# Reading the interface of a ScpB minibinder

The starting design is a 64-residue minibinder with two helices joined by a long loop. Its target is ScpB, a subunit of the SMC-Scp complex, from the Parcubacteria group.

Target sequence: MNLESKIESMLFFKNEPVSIIELGKLLGEKIDVVRIALTNLQDFYKNRGIVIVSDGEYVNFGTHPNVSSLIENLQKEEFSRELGRAGLETLAIVLYKGPVSRREIDHIRGVNSSFILRTLLIRGLVERSDPVAAGQEVRDRSYNYKPTLKLLEYLGITHREDLPQYQDAFKKIEEFVAISPTEQNE

Starting binder: MFSKLSKKQEFALLYKVFQDAYNNDDDFDDFNDGDSEDFRRARRQLLRPLAEPLLKAMREALAQ

Modelled complex:
């Protein structure tokens, strides 16, 4: 198997930018030889939907610029299947009312939110709030959820109170929770 | 597998997904056992306007 094929396989397997110096080390080749092989690979891929992208220090596979819109649409469809309105509603509840339990989220949404909460956890948008640093309250079956620092950074805020209509949204959630259909106020 | 979104690109895509979902009624979780029609109505009246300020906050973050 020639050097170009080995590099191609490593880029495919790594699925992330790889330093050209690291490629030389892993393959036991001089940097000049690796750069020539990369040029040959770039020429091989020049008219294809997959291309070699480099900044001179790192190299990766990428998609051809002419298909950027297609790739973005495919990625959008994946996010839509995972999150959708359920994600939007759940994230809003956690952001405006958190820390909030899964039971409260289920009550507010009227559906089981276990799947969407797992998705938001995996995406790093929400996190479980330990109900207590001490261990005594952990027998509680309700997990609390709060926004992550990542989410606040995305929103460009340092405190949840900076959100539009924060006080009104918080009050509306509190008022709705008070209308429990099973509590049925006397 | 090939191109990966930057954090900023990921956030922008997330906003587009949420905005589309907010504008589209096809993606509902509105099947509820035992809830009264009045309670389901109150829930809908809470959830839709709750999402609007979040979408506004996301839009403003992306516009800067």
């Amino acid at each position: 198997m020639n050097l170009e094929s080995k590099i191609e396989s490593m880029l495919f397997f790594k699925n992330e930018p790889v330093s050209i110096i690291e490629l030389g080390k892993l393959l036991g080749e001089k940097i000049d030889v690796v750069r020539i092989a990369l040029t040959n690979l770039q020429d091989f891929y020049k008219n294809r939907g997959i291309v070699i992208v480099s900044d001179g220090e790192y190299v990766n596979f990428g998609t051809h610029p002419n298909v950027s819109s297609l790739i973005e649409n495919l990625q959008k469809e994946e996010f839509s299947r995972e999150l959708g309105r359920a994600g939007l509603e759940t994230l809003a509840i956690v952001l405006y009312k958190g820390p909030v339990s899964r039971r409260e989220i289920d009550h507010i949404r009227g559906v089981n939110s276990s799947f969407i909460l797992r998705t938001l956890l995996i995406r790093g948008l929400v996190e479980r709030s330990d109900p207590v640093a001490a261990g005594q309250e952990v027998r509680d079956r309700s997990y609390n959820y709060k926004p992550t620092l990542k989410l606040l950074e995305y929103l460009g805020i340092t405190h949840r109170e900076d959100l539009p209509q924060y006080q009104d949204a918080f009050k509306k959630i509190e008022e709705f929770v008070a209308i429990s259909p099973t509590e049925q106020n006397e | 597998m090939f191109s990966k979104l930057s954090k900023k690109q990921e956030f922008a895509l997330l906003y587009k997904v949420f905005q589309d979902a907010y504008n589209n009624d096809d993606d509902f979780d509105d099947f509820n056992d035992g809830d009264s029609e009045d309670f389901r109505r109150a829930r809908r009246q809470l959830l839709r306007p709750l999402a609007e300020p979040l979408l506004k906050a996301m839009r403003e973050a992306l516009a800067q």

All structures and changes in binding described here come from computer prediction, not experiment.

The binder's first helix lies along target Q75, K76 and F79 and reaches L88 and Y154. Its second runs from target H107 and F176 across A92 and Y96 to P164. Every swap is in the binder, and each mutant is compared with the parent sequence, the best design up to that point.

## The two helices and the N-terminal tail

Q: Binder L5 rests on target Q75, and L54 on target L88, L91, A92 and L95. What does L5H/L54V do?

A: It ranks level with the parent sequence and is set aside. H5 finds no stable partner, while V54 trades target L91 for Y96. A smaller hydrophobic side chain seems adequate for this nonpolar patch.

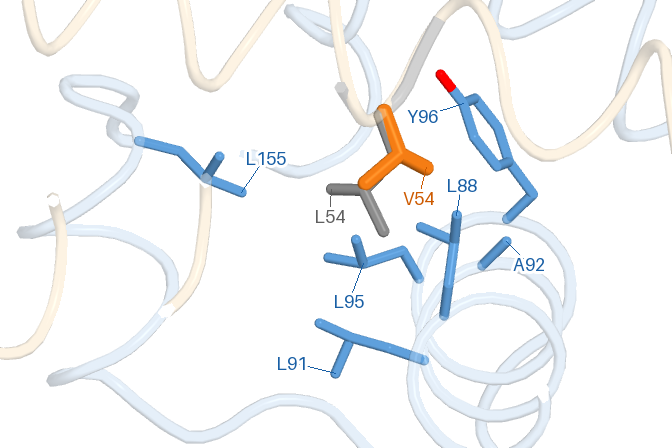
L54V beside target L88, L91, A92, L95 and Y96, with the old side chain gray, the new one orange and the target's residues blue. Dashes in these pictures mark polar contacts in a single prediction; some don't hold up in repeat predictions, and the text doesn't count them.

Q: Binder F2 touches target F12, and binder F11 meets target Y154 and L155. How does F2G/F11W fare?

A: The pair is predicted to be harmless, but is not kept. G2 only skims the target, while W11 lies against target L125, L151 and Y154. Its larger ring may offset losses elsewhere, including binder D20's salt bridge to target K76.

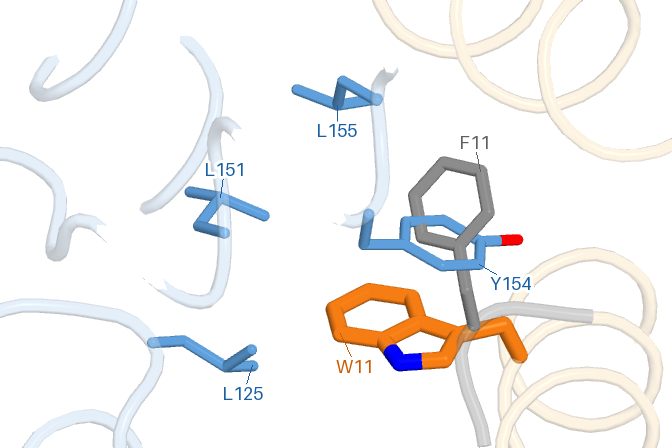
F11W with target L125, L151, Y154 and L155.

Q: Binder L14 contacts target L125, and L46 sits against target K172, I173 and F176. What follows from L14N/L46F?

A: This mutant is predicted to bind far worse and is dropped. It cannot be placed reliably on the target, so its contacts are unknown. A polar amide may suit the greasy site at 14 poorly, or a ring may crowd 46; either or both could be responsible.

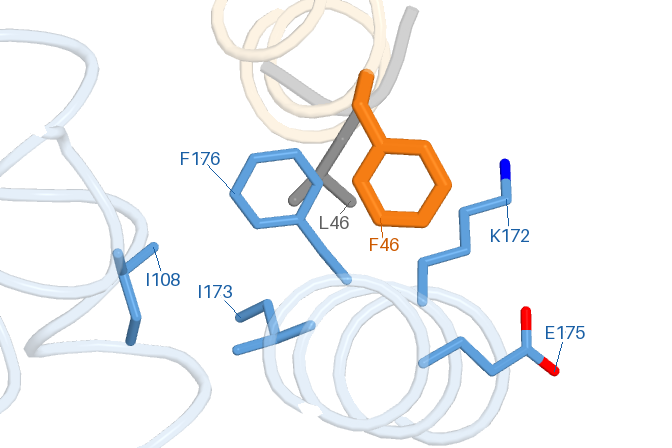
L46F with target I108, K172, I173 and F176.

Q: Binder L13 lies on target Q75, K76 and F79, and F18 on target G87, L88 and L91. Where does L13G/F18L rank?

A: About even, so the parent sequence stands. G13 hardly reaches the target, and L18 retains only target L88. Binder E10 gains a salt bridge to target K150 and a hydrogen bond to Y154, which may compensate.

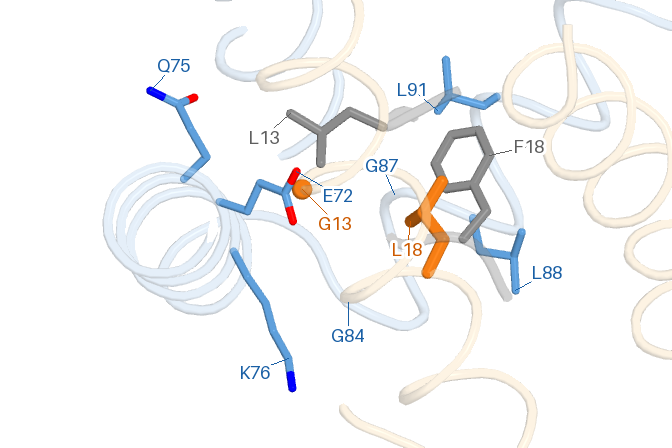
F18L and L13G with target Q75, K76, F79's neighbor E72, L88 and L91.

Q: L13I/Q45E changes the same binder leucine, along with a glutamine that has no regular target contact. What happens?

A: Predicted binding is essentially unchanged, and neither swap is retained. I13 keeps the leucine's partners and adds target E72, while E45 stays unengaged. The extra contact brings no evident gain in this pairing.

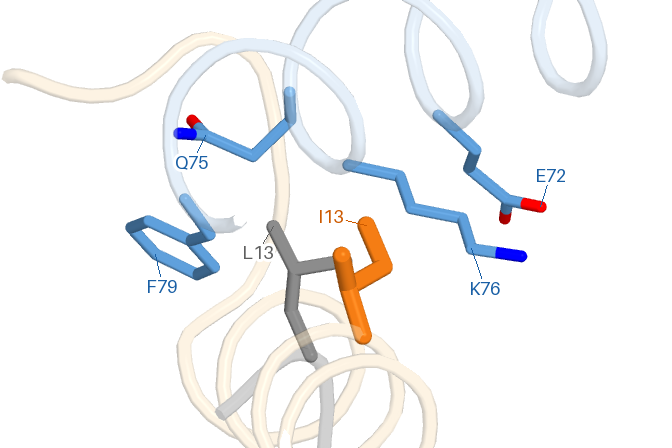
L13I with target E72, Q75, K76 and F79.

Q: What about L13I/A51V, which pairs that swap with one at a binder alanine touching target L88?

A: It ranks higher and becomes the parent sequence. I13 again adds target E72, and V51 reaches target E89 as well as L88. Since L13I gave no gain alongside Q45E, fuller packing by valine is a plausible explanation, though A51V is never tested alone.

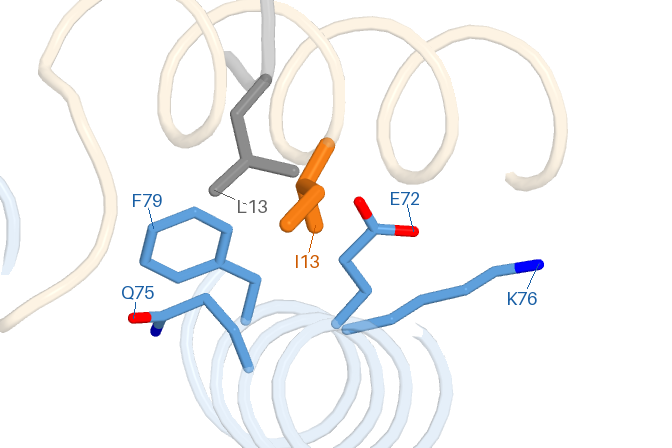
L13I among target E72, Q75, K76 and F79.

## The loops and neighboring helix contacts

Q: Binder D35, in the long loop, has no lasting target contact, and A57 touches target P164. How does D35Y/A57L compare?

A: It is computed to be neutral and goes no further. Y35 meets target G110 and L57 shifts to target L155, but binder L50 loses target A92 and I93, and binder R43 loses a hydrogen bond. Gains and losses may cancel.

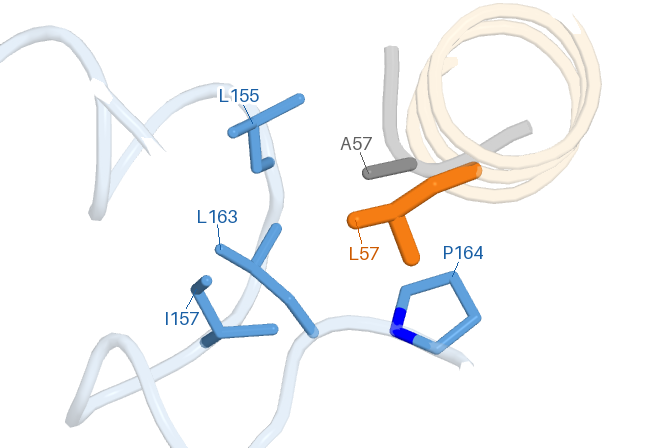
A57L with target L155, I157, L163 and P164.

Q: Neither binder M1 nor D29 holds the target steadily in the current parent sequence. What comes of M1Q/D29G?

A: The pair is predicted to be helpful and is carried forward. Q1 just brushes target N15, G29 grazes target R85, and binder F11 picks up target L155. These contacts hardly explain the gain; glycine might let the loop settle more comfortably.

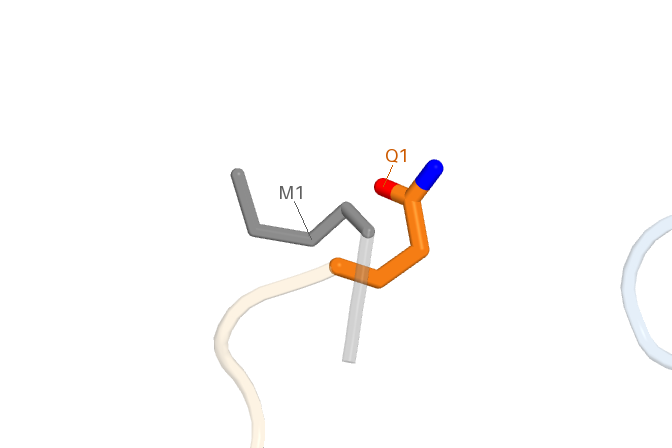
M1Q, with no target residue near enough to be drawn.

Q: Binder L5 now touches target I71 and Q75, while F18 covers target G87, L88 and L91. What is the effect of L5S/F18V?

A: The mutant ranks far lower and is discarded. S5 disengages, V18 keeps only target L88, and binder I13 loses target E72 and K76. Yet L5H and F18L shed similar contacts without penalty. Valine, shorter and less helix-friendly than leucine, may unsettle the first helix, but serine's share is unknown.

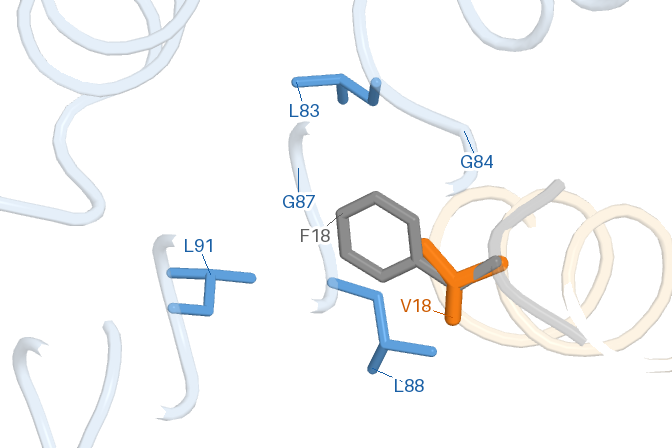
F18V with target L83, G87, L88 and L91.

Q: Binder Y22 now skims target L88, and F39 contacts target H107, F176, S180 and P181. Does Y22L/F39L change the ranking?

A: Not appreciably, and the parent sequence stays. L22 has no consistent partner, and L39 holds only target F176. Neither aromatic ring appears essential.

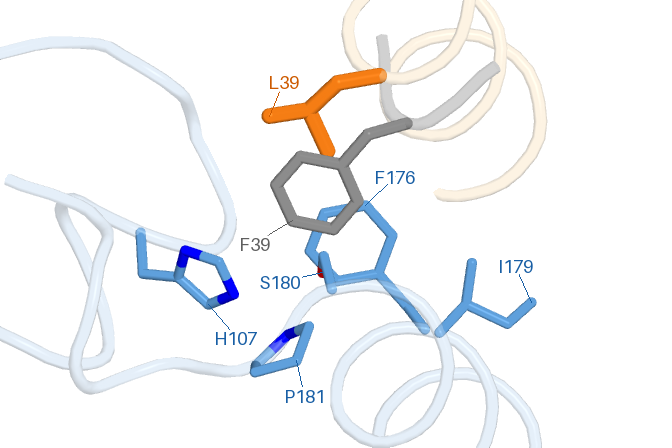
F39L with target H107, F176, S180 and P181.

Q: Binder F11 leans on target Y154 and L155, and P53 on target Y96, P164 and Q165. How does F11L/P53A fare?

A: It is computed to be favorable and becomes the parent sequence. L11 keeps only target Y154 and A53 only target Y96, while binder F18 gains target L83. Removing a proline may relax the second helix, or the smaller leucine may seat the first better; the two effects cannot be separated.

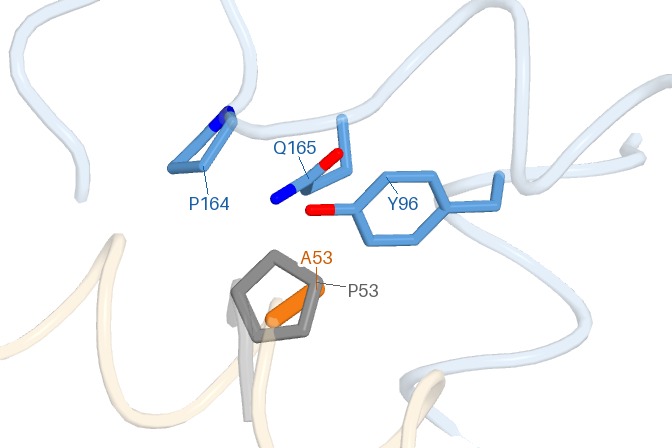
P53A with target Y96, P164 and Q165.

## The rim of the interface

Q: Binder D26 hydrogen-bonds through its backbone to target R85, and A42 touches target F176. What does D26K/A42R do?

A: Predicted binding holds steady, and the swaps are left behind. K26 loses its hold, while R42 spans target F176 and I179. This edge apparently has room for a long side chain.

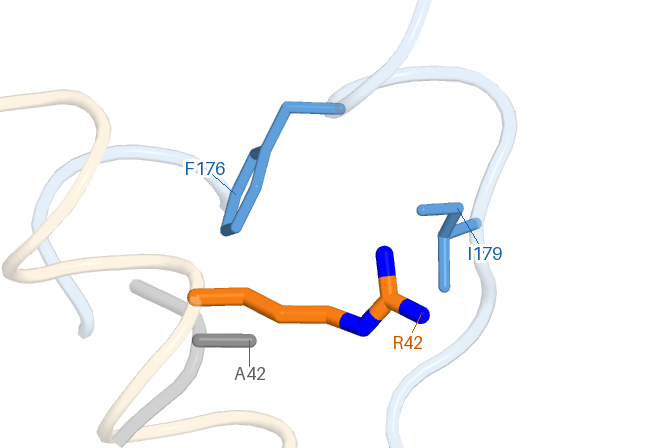
A42R with target F176 and I179.

Q: Binder S3 shares a backbone hydrogen bond with target T63, and K7 lies against target Y154. Where does S3G/K7R land?

A: It ranks alongside the parent sequence, which remains in place. G3 gives up the bond and only grazes target G62, while R7 adds target E153. The tail's hydrogen bond seems dispensable, at least with this partner swap.

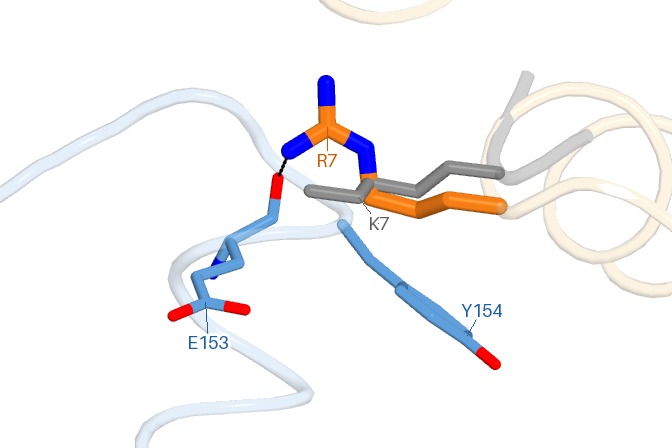
K7R with target E153 and Y154.

Q: K7R/A42R combines the two arginines, replacing the binder residues on target Y154 and F176. What is the result?

A: The combination is computed to be neutral and is not adopted. R7 now forms a salt bridge with target E153, while R42 makes only glancing contact. A charge pair at the rim may earn little because water competes for both partners.

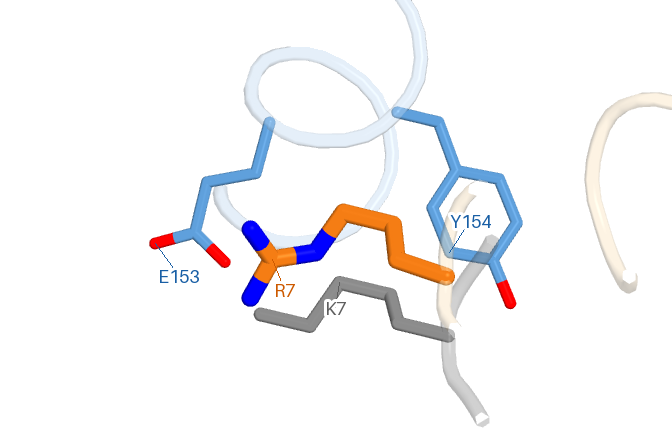
K7R beside target E153 and Y154.

Q: Binder K4 lightly touches target N60 and F61, and N32 does likewise with target G110. What about K4R/N32S?

A: The ranking stays much the same, as does the parent sequence. R4 brushes target T63, and S32 remains loosely beside target G110. Both positions are probably too peripheral for such mild changes to matter.

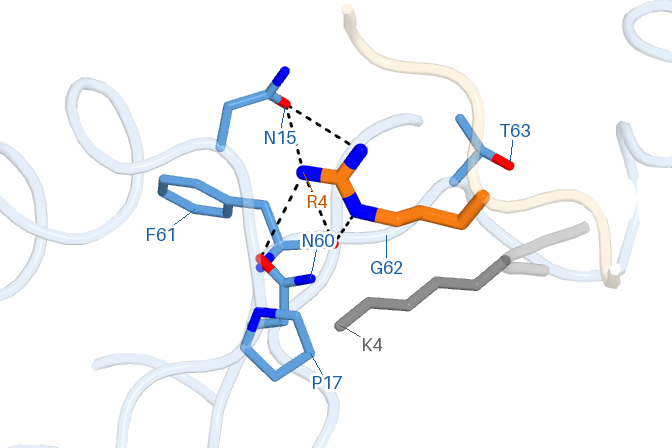
K4R with target N60, F61, G62 and T63.

## Along the second helix

Q: Binder F39 rests on target H107, F176 and S180, and A53 on target Y96. How does F39H/A53G compare?

A: It is predicted to be harmless, though it is not taken forward. H39 disengages and G53 scarcely reaches the target. Binder L46 and L47 gain target I108 as L50 loses target A92 and I93, suggesting that the helix adjusts its packing.

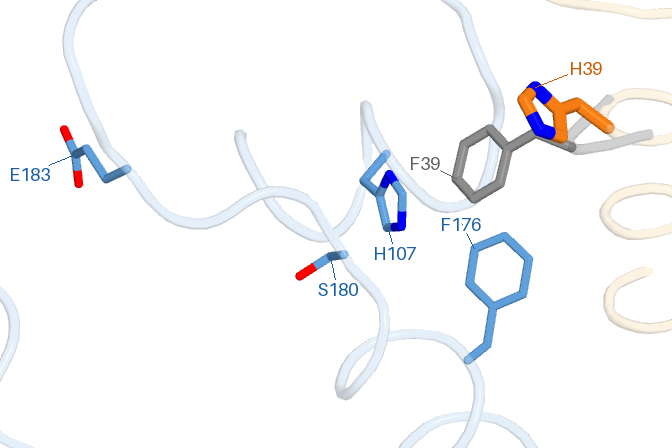
F39H with target H107, F176, S180 and E183.

Q: Binder L47 contacts target I93, and E60 grazes target P164. What happens with L47K/E60R?

A: The mutant is predicted to bind about as well and is not kept. K47 forms a salt bridge with target E89 and a hydrogen bond to the target R109 backbone, while R60 bonds to the target D162 backbone. Losing the hydrophobic contact and bringing lysine near positively charged target R85 may offset these gains.

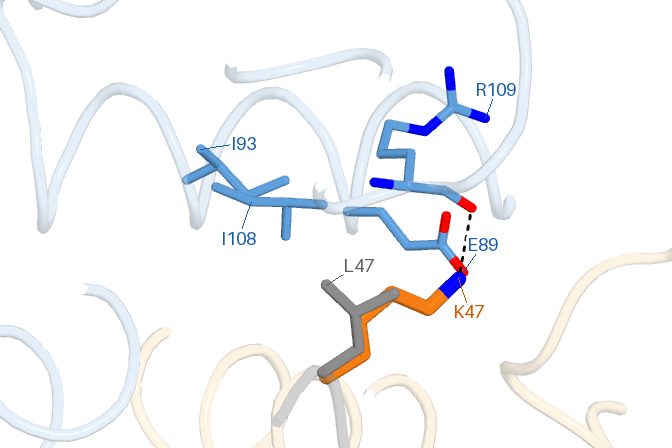
L47K with target E89, I93, I108 and R109.

## What this target wants from a binder

The best design carries M1Q/F11L/L13I/D29G/A51V/P53A. It ranks far higher than the start, and its interface is predicted with confidence.

Final binder: QFSKLSKKQELAILYKVFQDAYNNDDDFGDFNDGDSEDFRRARRQLLRPLVEALLKAMREALAQ

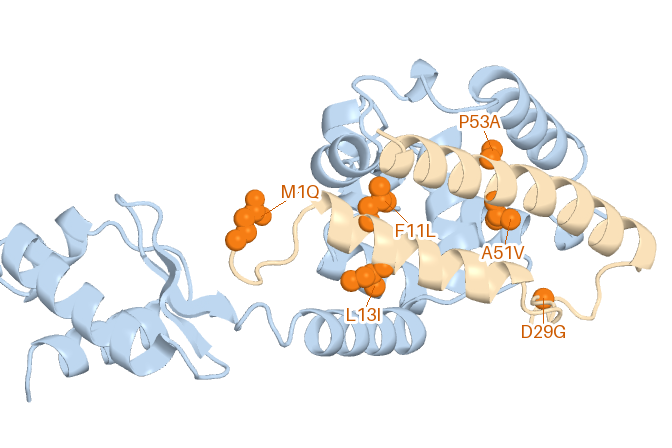
The final complex, with the target pale blue, the binder pale orange and the side chains that differ from the start as orange spheres.

The predictions favor a largely hydrophobic face on both helices. On the first, binder I13, L14 and V17 gather around target F79, L11 meets target Y154, and F18 covers target L83, G87, L88 and L91. On the second, binder V51, L54 and L55 surround target L88, L50 lies against target A92, I93 and Y96, and L46 meets target I173 and F176. Polar contacts flank this face, notably binder D20 with target K76 and binder R43 with the backbone of target H107 and I108, though neither binder residue is swapped.

The modelled gains come in pairs: isoleucine at binder position 13 with valine at 51, glutamine at 1 with glycine at 29, and leucine at 11 with alanine in place of proline at 53. Positions 7, 39 and 42 tolerate changes, and added salt bridges bring no clear predicted benefit.

The combinations to avoid are L14N/L46F and L5S/F18V. Without single swaps to assign blame, the cautious reading of the predictions is to keep leucine at binder positions 14 and 46, a sizeable hydrophobic side chain at 18, and something larger than serine at 5.